The target was a DUF7455 domain-containing protein from Actinomycetota.

Target sequence: MSSQITMEQTPLNSLDRCDRCGAQAYVRAILVSGGQLLFCSHHAKSYAEGLKPVAAVIQDETQKLANQAAN

Starting antibody Fv, numbered sequentially along each chain: VH: QVQLVQSGGEVKKPGASVKVSCKASGYTFTGDYISWVRQAPGQGLEWMGWINPSSGNTKYAQKVQGRVSMTIDTHTSTANMELRSLRSDDTAVYYCAKSLLNKSTSDDDLNMAVWGQGTTVTVSS VL: DVVMTQSPLSLPVTLGQPASISCRSSQSLLLGDRPNFFSWFQQRPGQSPRRLIYKASNRASGVPDRFSGSGSGTDFTLKISRVEAEDVGVYYCMQHLFAPVTFGGGTKVEIK

A model of the two together, with the target as the first chain:
Amino acid sequence: MSSQITMEQTPLNSLDRCDRCGAQAYVRAILVSGGQLLFCSHHAKSYAEGLKPVAAVIQDETQKLANQAAN
Amino acid sequence: QVQLVQSGGEVKKPGASVKVSCKASGYTFTGDYISWVRQAPGQGLEWMGWINPSSGNTKYAQKVQGRVSMTIDTHTSTANMELRSLRSDDTAVYYCAKSLLNKSTSDDDLNMAVWGQGTTVTVSS
Amino acid sequence: DVVMTQSPLSLPVTLGQPASISCRSSQSLLLGDRPNFFSWFQQRPGQSPRRLIYKASNRASGVPDRFSGSGSGTDFTLKISRVEAEDVGVYYCMQHLFAPVTFGGGTKVEIK
């Protein structure tokens, strides 16, 4: 049914802050346990390997940074 | 305030199935996960799994994998958990619990912030 | 599965006195350097569990400031600075970094 909205489809905005450093978050990790973490692009890279065994969904919006740099 | 109201207690024979419902009031399901946890008499809490009401995606504990189905009816804001092929050691109080996802407050821990009142399921021969 | 070991299993306390409950996980609950995946719950007699502490040390909304949590990695502590009659019940720790989500065996707090 087209009315479903997944957490990976909820956009991140400037109010969403990295759980490690407080900078704007561009990545959301949903854990297999149901927990959530938000990361800036730097900490998303730093935590990538540790997230693999525990993440169910990675919502990566870092393309927004690339788009900003292009203009 | 969000409340989770569960269906009434049930008595079942081994081999039967049970379906426990969990209705949200004061809030409609959005991106908040619904977790199911059970508690055998005199025992601790055991996680059974979760369902994402937006996508229908589920994750089940290995112990109940293959016997459990979790579903969401978004129209009625009701989560359902069905446990099949019941055994005597499935006798427990079954709880639904709502995670608080996407909150803007400092209380953004996603696990088990709101619990239903529990549903007693008794499996006896 | 991550085993969560609580001590003591039973904790008789005198009203107005402090109480302390320990929980140890069989694996570190750090992702990076943060213990974000540890919570304490209270279950009063005949009631559903209620979240007290999340992220090891944060009090949930509406929880009195006499409750505090501390710890990181594998060792965690819940403290009640002055026990009140309403604090009777069973306290559970929980980890939610690894699936399956696992709870401690519980600590029964009762007034002696």
């Amino acid at each position: 049914m087209s009315s479903q909205i997944t957490m990976e489809q909820t956009p991140l905005n400037s109010l969403d802050r990295c759980d490690r450093c407080g900078a704007q978050a561009y990545v959301r990790a949903i854990l297999v346990s149901g927990g959530q973490l938000l990361f800036c692009s730097h900490h998303a890279k730093s935590y990538a390997e540790g997230l693999k065994p525990v993440a169910a969904v990675i919502q990566d919006e870092t393309q927004k940074l690339a788009n900003q740099a292009a203009n | 305030q969000v409340q989770l109201v569960q269906s009434g207690g049930e008595v079942k024979k081994p081999g039967a199935s049970v379906k426990v419902s969990c209705k949200a009031s004061g809030y409609t399901f959005t991106g908040d996960y619904i977790s199911w946890v059970r508690q055998a008499p005199g025992q601790g809490l055991e996680w059974m799994g979760w369902i994402n009401p937006s996508s229908g995606n589920t994750k089940y504990a290995q112990k109940v994998q293959g016997r459990v189905s979790m579903t969401i009816d978004t129209h009625t804001s009701t989560a359902n958990m069905e446990l099949r092929s019941l055994r005597s050691d499935d006798t427990a109080v079954y709880y639904c619990a709502k995670s608080l996802l996407n909150k803007s407050t400092s209380d953004d821990d996603l696990n088990m912030a709101v619990w239903g009142q529990g549903t007693t399921v008794t499996v006896s021969s | 599965d991550v085993v969560m070991t609580q001590s003591p299993l039973s904790l008789p306390v005198t009203l107005g006195q402090p109480a302390s409950i320990s929980c140890r996980s069989s694996q570190s609950l750090l992702l990076g350097d943060r213990p974000n995946f540890f919570s304490w719950f209270q279950q009063r007699p005949g009631q559903s569990p209620r979240r007290l502490i999340y992220k090891a040390s944060n009090r949930a909304s509406g929880v009195p400031d006499r409750f505090s949590g501390s710890g990181s990695g594998t060792d965690f502590t819940l403290k009640i600075s002055r026990v009140e009659a309403e604090d009777v019940g069973v306290y559970y720790c929980m980890q939610h970094l690894f699936a399956p989500v696992t709870f401690g065996g519980g600590t029964k707090v009762e007034i002696k």

All structures and changes in binding described here were predicted by a computational model, and none was measured.

The first variant combined VH S55T/D108E. Ser55, in CDR-H2, rested against target Thr6, while Asp108, in CDR-H3, had no steady contact. The modelled interaction stayed about as strong, and the parent sequence was kept. The pose shifted, leaving Thr55 just brushing target Gln9 and Glu108 still unengaged. Neither conservative replacement appeared to offer the target anything useful.

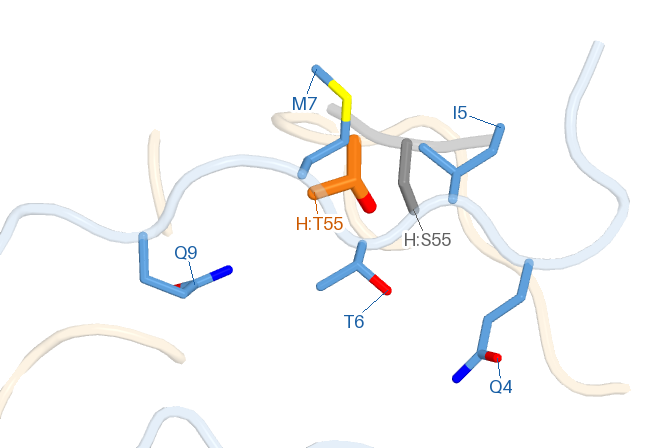
VH S55T near target Thr6, Met7 and Gln9, with the old side chain in gray, the new one in orange and target residues in blue. Here and below, any dashes link polar atoms that lie close in one sampled model; a bond that most other predictions lack is treated as absent in the text.

VH N111R was paired with VL L97G. Asn111, in CDR-H3, hydrogen-bonded to the backbone of target Ser33, and Leu97, in CDR-L3, packed against target Val54. By the model, this variant was less likely to bind. It had no reliable pose, so any explanation was tentative: glycine removed a hydrophobic side chain, and arginine may have been too long for the asparagine's place.

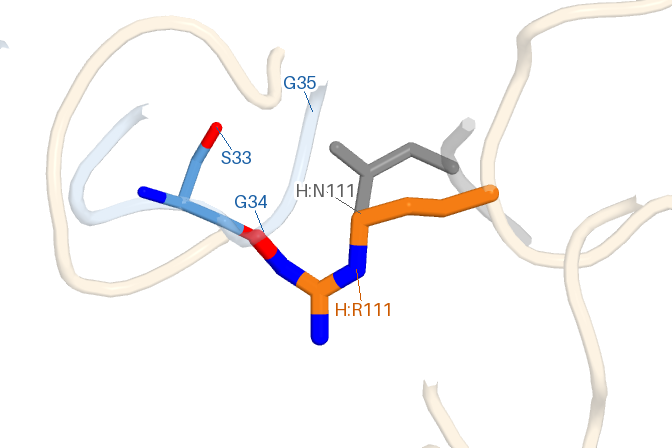
VH N111R beside target Ser33, Gly34 and Gly35.

VH N111L, on its own, replaced the amide that bonded to target Ser33 with a nonpolar group of similar size. Predicted binding was essentially unchanged, and the replacement was not adopted. The model could not place this variant with confidence. Still, leucine cannot form a side-chain hydrogen bond, which suggested that the bond from Asn111 contributed little.

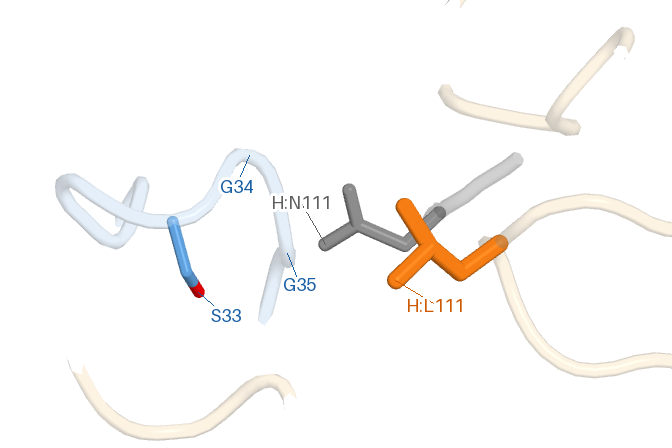
VH N111L with target Ser33, Gly34 and Gly35.

VH Y33W enlarged a CDR-H1 ring that lay against target Ile30 and Gly34. The variant was about as likely to bind as the parent sequence, by the model. Trp33 hydrogen-bonded to the backbone of target Gly34 and covered Gly34 and Gly35, but no longer packed on Ile30. Glycines leave flat backbone exposed for a ring to lie on, and the indole seemed simply to trade one contact for another.

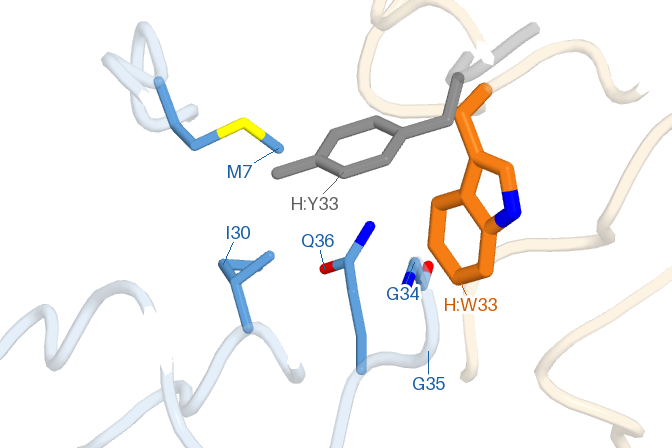
VH Y33W among target Ile30, Gly34, Gly35 and Gln36.

VH S54Y put an aromatic residue at a CDR-H2 position that had no stable contact. This left the modelled interaction much as it was. Tyr54 and VH Ser55 packed on target Glu8, which also gained hydrogen bonds from VH Asn52 and Asn57, and VL Arg34 no longer sat close to the like charge of target Arg20. The contacts did not explain why these changes brought no benefit.

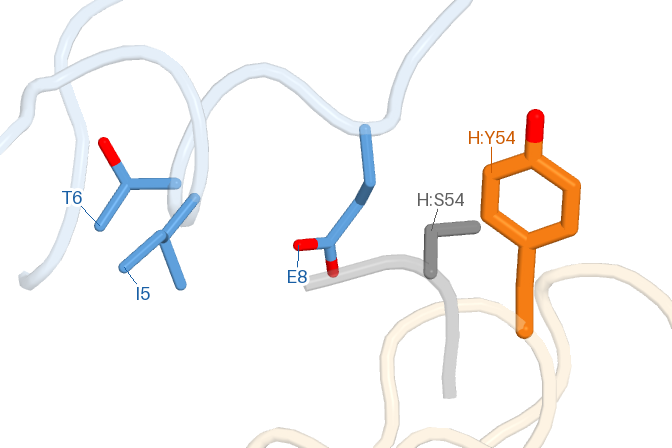
VH S54Y near target Ile5, Thr6 and Glu8.

VL R34N/L97A shortened side chains in two loops. Arg34, in CDR-L1, hydrogen-bonded to the backbone of target Arg20 despite their shared positive charge, and Leu97 touched target Val54. The modelled interaction got weaker, and no dependable pose emerged. Any relief from charge repulsion may have been outweighed by lost packing at Val54, although the two replacements were not tested separately.

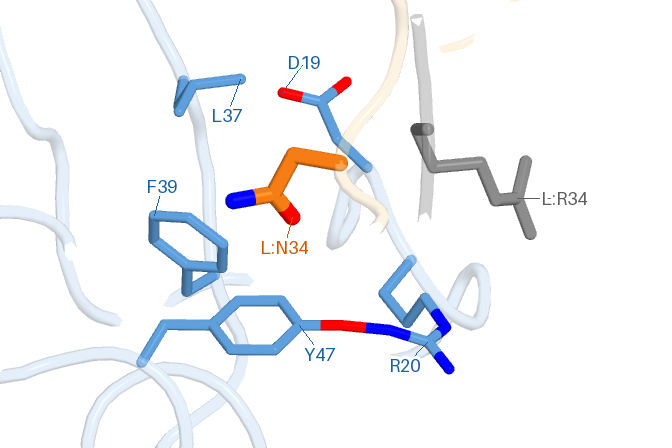
VL R34N with target Asp19, Arg20, Leu37 and Tyr47.

VH Y33R exchanged the ring on target Ile30 and Gly34 for a flexible, charged side chain. The model found binding neither more nor less likely, and the parent sequence stayed. The pose was too uncertain to show what Arg33 did. Together with the tryptophan result, this suggested that tyrosine itself was not essential here.

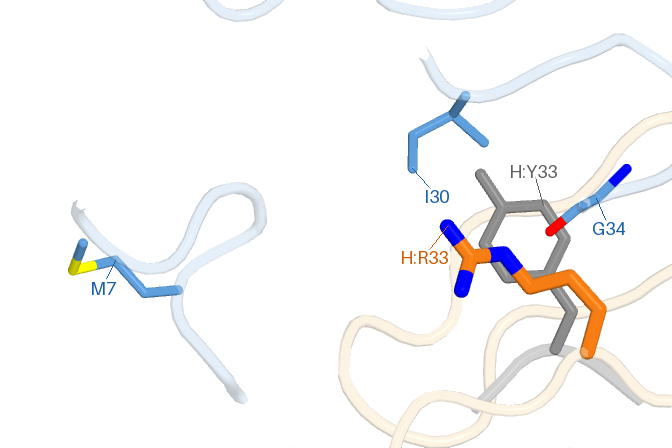
VH Y33R near target Met7, Ile30 and Gly34.

VH G31K/N111I was combined with VL G32D/D33N. VH Gly31 grazed target Met7, and VH Asn111 bonded to the backbone of target Ser33. In CDR-L1, Gly32 lightly touched target Tyr47, and Asp33 formed a salt bridge with target Arg20. The combination was less likely to bind, by the model, and gave no trustworthy pose. Neutralizing Asp33 or losing the flexibility of either glycine could have been responsible.

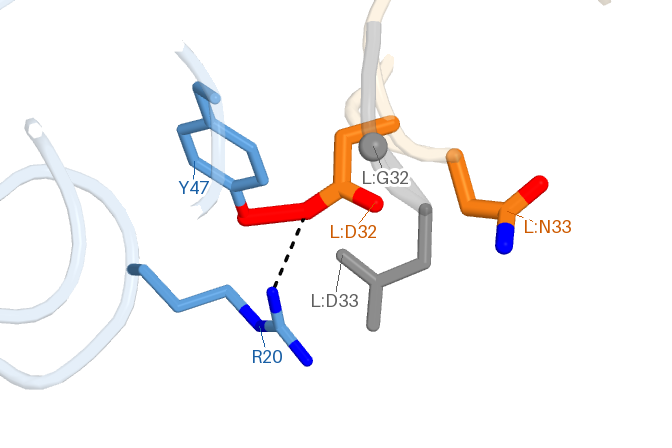
VL G32D/D33N beside target Arg20 and Tyr47.

VH K103Y/D107G removed opposite charges from CDR-H3, where neither residue had a steady contact. The modelled interaction got stronger, and this variant became the parent sequence. In a shifted pose, Tyr103 packed on target Leu37 and formed a backbone-to-backbone hydrogen bond with target Gln36, while Gly107 stayed unengaged. The ring may have helped seat the loop along this target strand, and glycine may have eased the necessary bend.

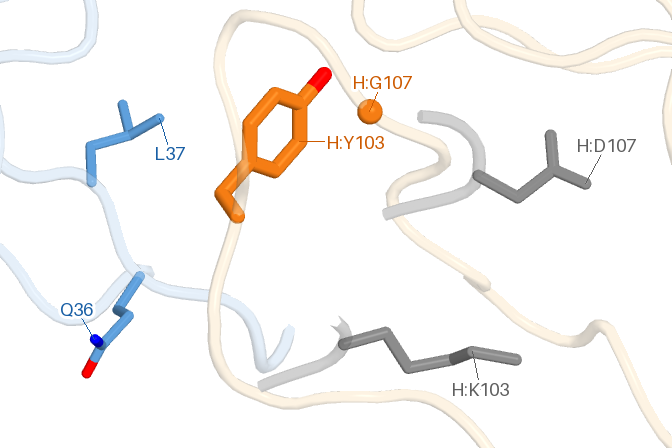
VH K103Y/D107G near target Gln36 and Leu37, with the earlier binder laid onto the new pose.

VH N102Y was joined with VL F37Y/L97Q. In the parent sequence, Asn102 hydrogen-bonded to target Gln36, Phe37 packed on target Leu31 and Leu37, and Leu97 lay against target Val54. By the model, the variant was far less likely to bind. Without a credible pose, the cause remained uncertain. Both VL replacements brought polar groups to hydrophobic contacts, where shedding water is costly, and Tyr102 may have crowded the strand.

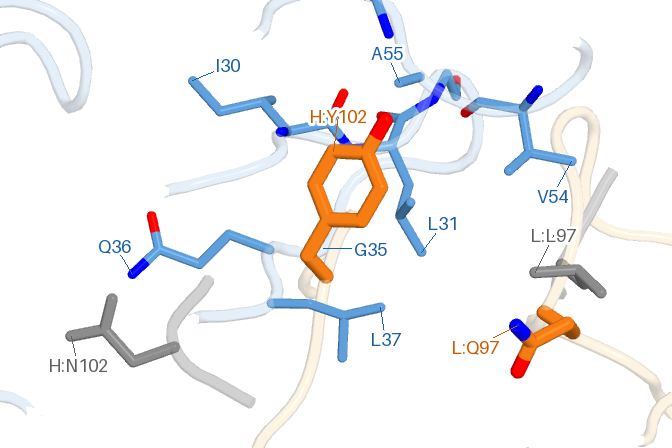
VH N102Y and VL L97Q laid onto the earlier pose, with target Val32, Gln36, Leu37 and Val54.

VL R34L changed only the arginine, which at this stage packed on target Arg20 and Tyr47 and remained close to the former's positive charge. The model rated the variant more likely to bind, making it the new parent sequence. Leu34 kept both packing partners and added target Leu37, although VL Phe37 loosened from target Leu31 as the pose shifted. Leucine probably suited this largely hydrophobic patch while also removing repulsion. Charge relief alone seemed an incomplete explanation, since it had accompanied VH S54Y without benefit.

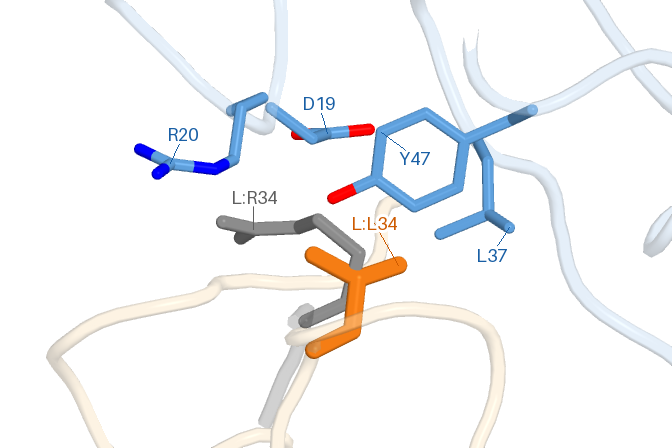
VL R34L among target Asp19, Arg20, Leu37 and Tyr47.

VH P53V replaced a CDR-H2 proline that had no regular contact with the target. The modelled interaction held roughly level, so the proline was retained. Val53 made no steady contact either. VH Trp50 and Asn57 picked up target Ile5 while VH Lys59 lost target Val32, apparently an even exchange.

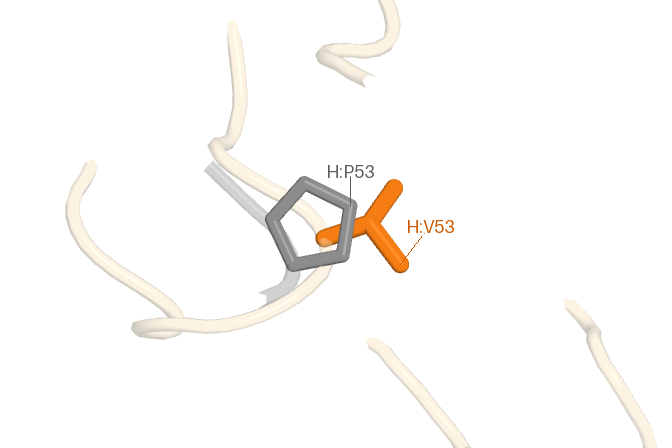
VH P53V, with no target residue close enough to be drawn.

VL L34P/A99Q altered the leucine touching target Arg20, Leu37 and Tyr47, along with a CDR-L3 alanine that rested on target Val32. The modelled interaction became much weaker, and the complex could not be placed reliably. Proline has less reach than leucine and may have distorted CDR-L1, while glutamine brought a polar amide to a nonpolar contact. Either could have caused the loss.

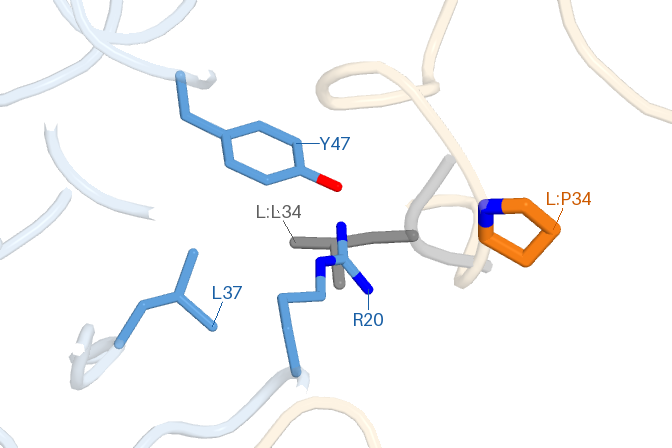
VL L34P near target Arg20, Leu37 and Tyr47.

VH F29L and VL N36L/F37L introduced leucines into CDR-H1 and CDR-L1. Phe29 and Asn36 had no steady contacts, and Phe37 now only skimmed target Leu31. This variant was more likely to bind, by the model, and was carried forward. VL Leu36 packed on target Asp19 and Leu37, VL Leu37 packed on target Leu31 and Leu37, and VH Leu29 remained unengaged. The shifted pose also gave VL Lys55 a salt bridge to target Asp19, while VH lost contacts with target Gly35 and Gln36. A closer hydrophobic fit by CDR-L1 plausibly outweighed those losses.

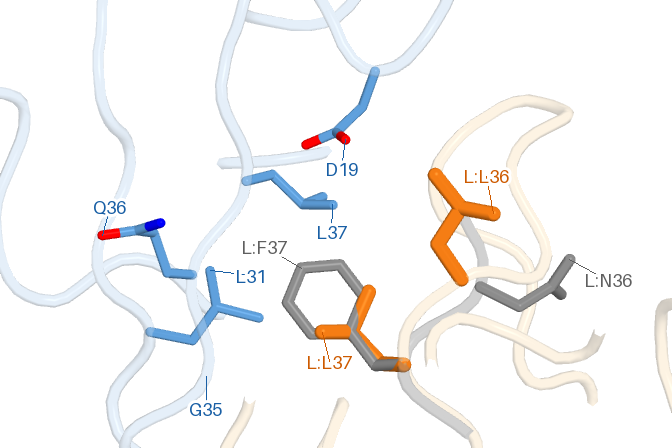
VL N36L/F37L with target Asp19, Leu31 and Leu37, the earlier binder laid onto the new pose.

VH Y33F was paired with VL H96D. Tyr33 packed on target Ile30 and Gly34 and now also hydrogen-bonded to target Glu8, while His96, in CDR-L3, bonded through its backbone to target Ser33. The pair strengthened the modelled interaction and entered the parent sequence. Phe33 kept the packing without the hydrogen bond, and Asp96 kept the backbone bond while adding contact with target Gly35. VH Leu29, Pro53 and Thr74 also gathered around target Met7. The tyrosine hydroxyl seemed dispensable, but the gain could not be assigned to either replacement.

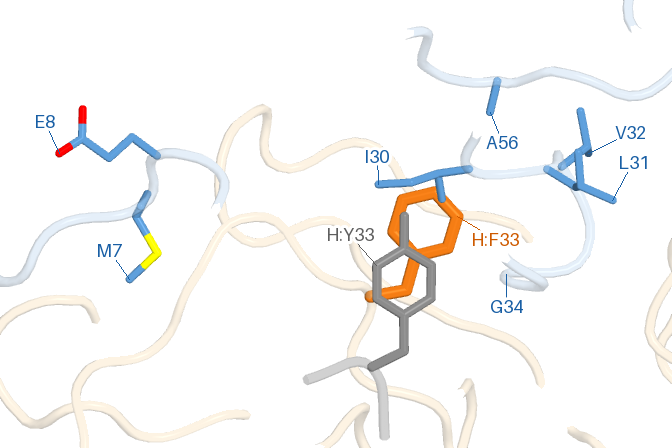
VH Y33F near target Met7, Glu8, Ile30 and Gly34.

VH D108E/N111D/A113V was combined with VL L34I. Of these CDR-H3 residues, only Asn111 had a steady contact, with target Gly34, while VL Leu34 packed on target Arg20, Phe39 and Tyr47. Binding became less likely by the model, and the parent sequence stood. The pose moved, none of the new VH residues engaged the target, and Ile34 kept only Arg20. VH Trp50 and Leu101 gained contact with target Gly34, but VH Phe33 lost target Ile30. Isoleucine branches closer to the backbone than leucine and may have fitted the aromatic residues poorly, though the VH replacements could also have contributed.

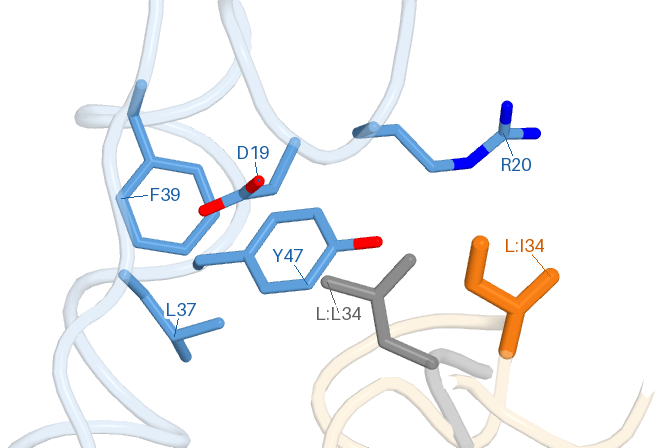
VL L34I with target Arg20, Leu37, Phe39 and Tyr47.

VH S55I/N102T/M112R was joined with VL A99Y. None of the original VH residues had a steady contact in the parent sequence, and Ala99 touched target Val32. The modelled interaction grew stronger, and the variant was adopted. Ile55 packed on target Met7, which VH Leu29 and Pro53 released as the pose shifted. Thr102 formed a backbone-to-backbone hydrogen bond with target Gln36, Tyr99 covered Val32, and Arg112 stayed unengaged. VH Trp50 moved its packing from Val32 to target Ser33 and Gly34. Larger hydrophobic surfaces and renewed backbone pairing probably helped, although no replacement was isolated.

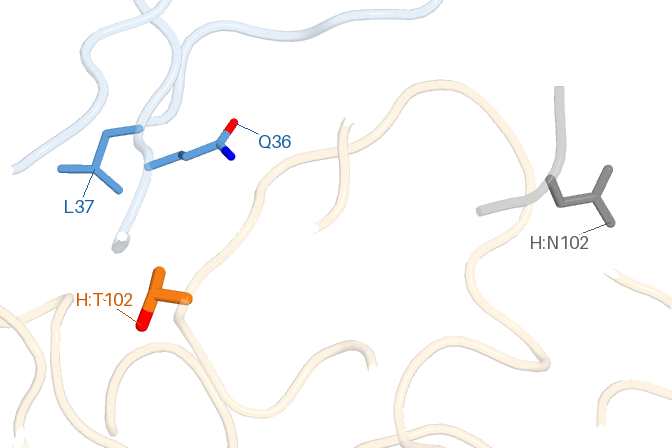
VH N102T beside target Gln36 and Leu37, with the earlier binder laid onto the new pose.

That variant was the best overall, with a confidently predicted interface, and by the model it was far more likely to bind than the starting antibody. It carried VH F29L/Y33F/S55I/N102T/K103Y/D107G/M112R and VL R34L/N36L/F37L/H96D/A99Y.

Final sequence: VH: QVQLVQSGGEVKKPGASVKVSCKASGYTLTGDFISWVRQAPGQGLEWMGWINPSIGNTKYAQKVQGRVSMTIDTHTSTANMELRSLRSDDTAVYYCAKSLLTYSTSGDDLNRAVWGQGTTVTVSS VL: DVVMTQSPLSLPVTLGQPASISCRSSQSLLLGDLPLLFSWFQQRPGQSPRRLIYKASNRASGVPDRFSGSGSGTDFTLKISRVEAEDVGVYYCMQDLFYPVTFGGGTKVEIK

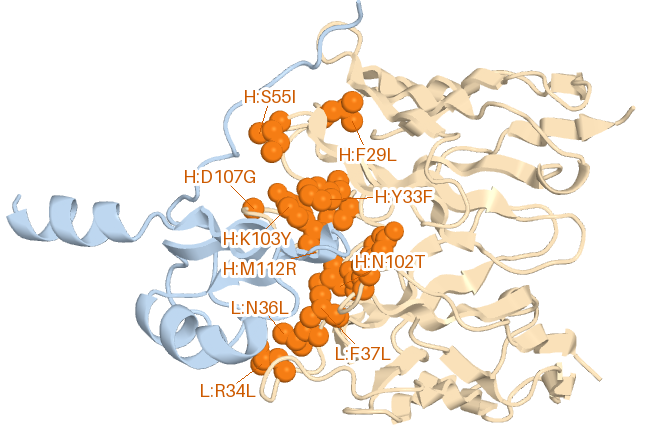
The whole final complex, with the target in pale blue, the binder in pale orange and side chains that differ from the start as orange spheres.

Overall, the predictions favored a hydrophobic CDR-L1. Leucines at VL 31, 34, 36 and 37 together covered target Leu31, Leu37, Phe39, Tyr47, Gly50 and Leu51. Leucine in place of arginine at VL 34 was the only gain traced to a single replacement. Polar contacts bordered this patch, with VL Asp33 hydrogen-bonded to target Tyr47 and VL Lys55 paired with target Asp19.

Around the target's Val32–Gly34 turn, the model favored aromatic packing and hydrogen bonds to the backbone. VH Phe33 lay on target Ile30 and Gly34, VL Tyr99 covered target Val32, and VH Trp50 and the main chain of VL Asp96 supplied the bonds. CDR-H3 ran along the adjoining strand, with VH Thr102 bonded to and Tyr103 packed on target Gln36, while the small, polar VH Ser104 and Ser106 reached target Asp19 and Asp16. Nonpolar side chains suited the outer contacts, VH Ile55 on target Met7 and VL Leu97 and Phe98 on target Val54.

The predictions argued against a positive charge at VL 34 and, less firmly because the replacements came in groups, against asparagine, proline or isoleucine there. The same caution applied to a hydroxyl at VL 37, glutamine at VL 99, and a smaller or polar residue at VL 97, a position where every replacement belonged to a variant with weaker modelled binding. Extra contacts with target Ile5 or Glu8 brought no predicted gain on their own.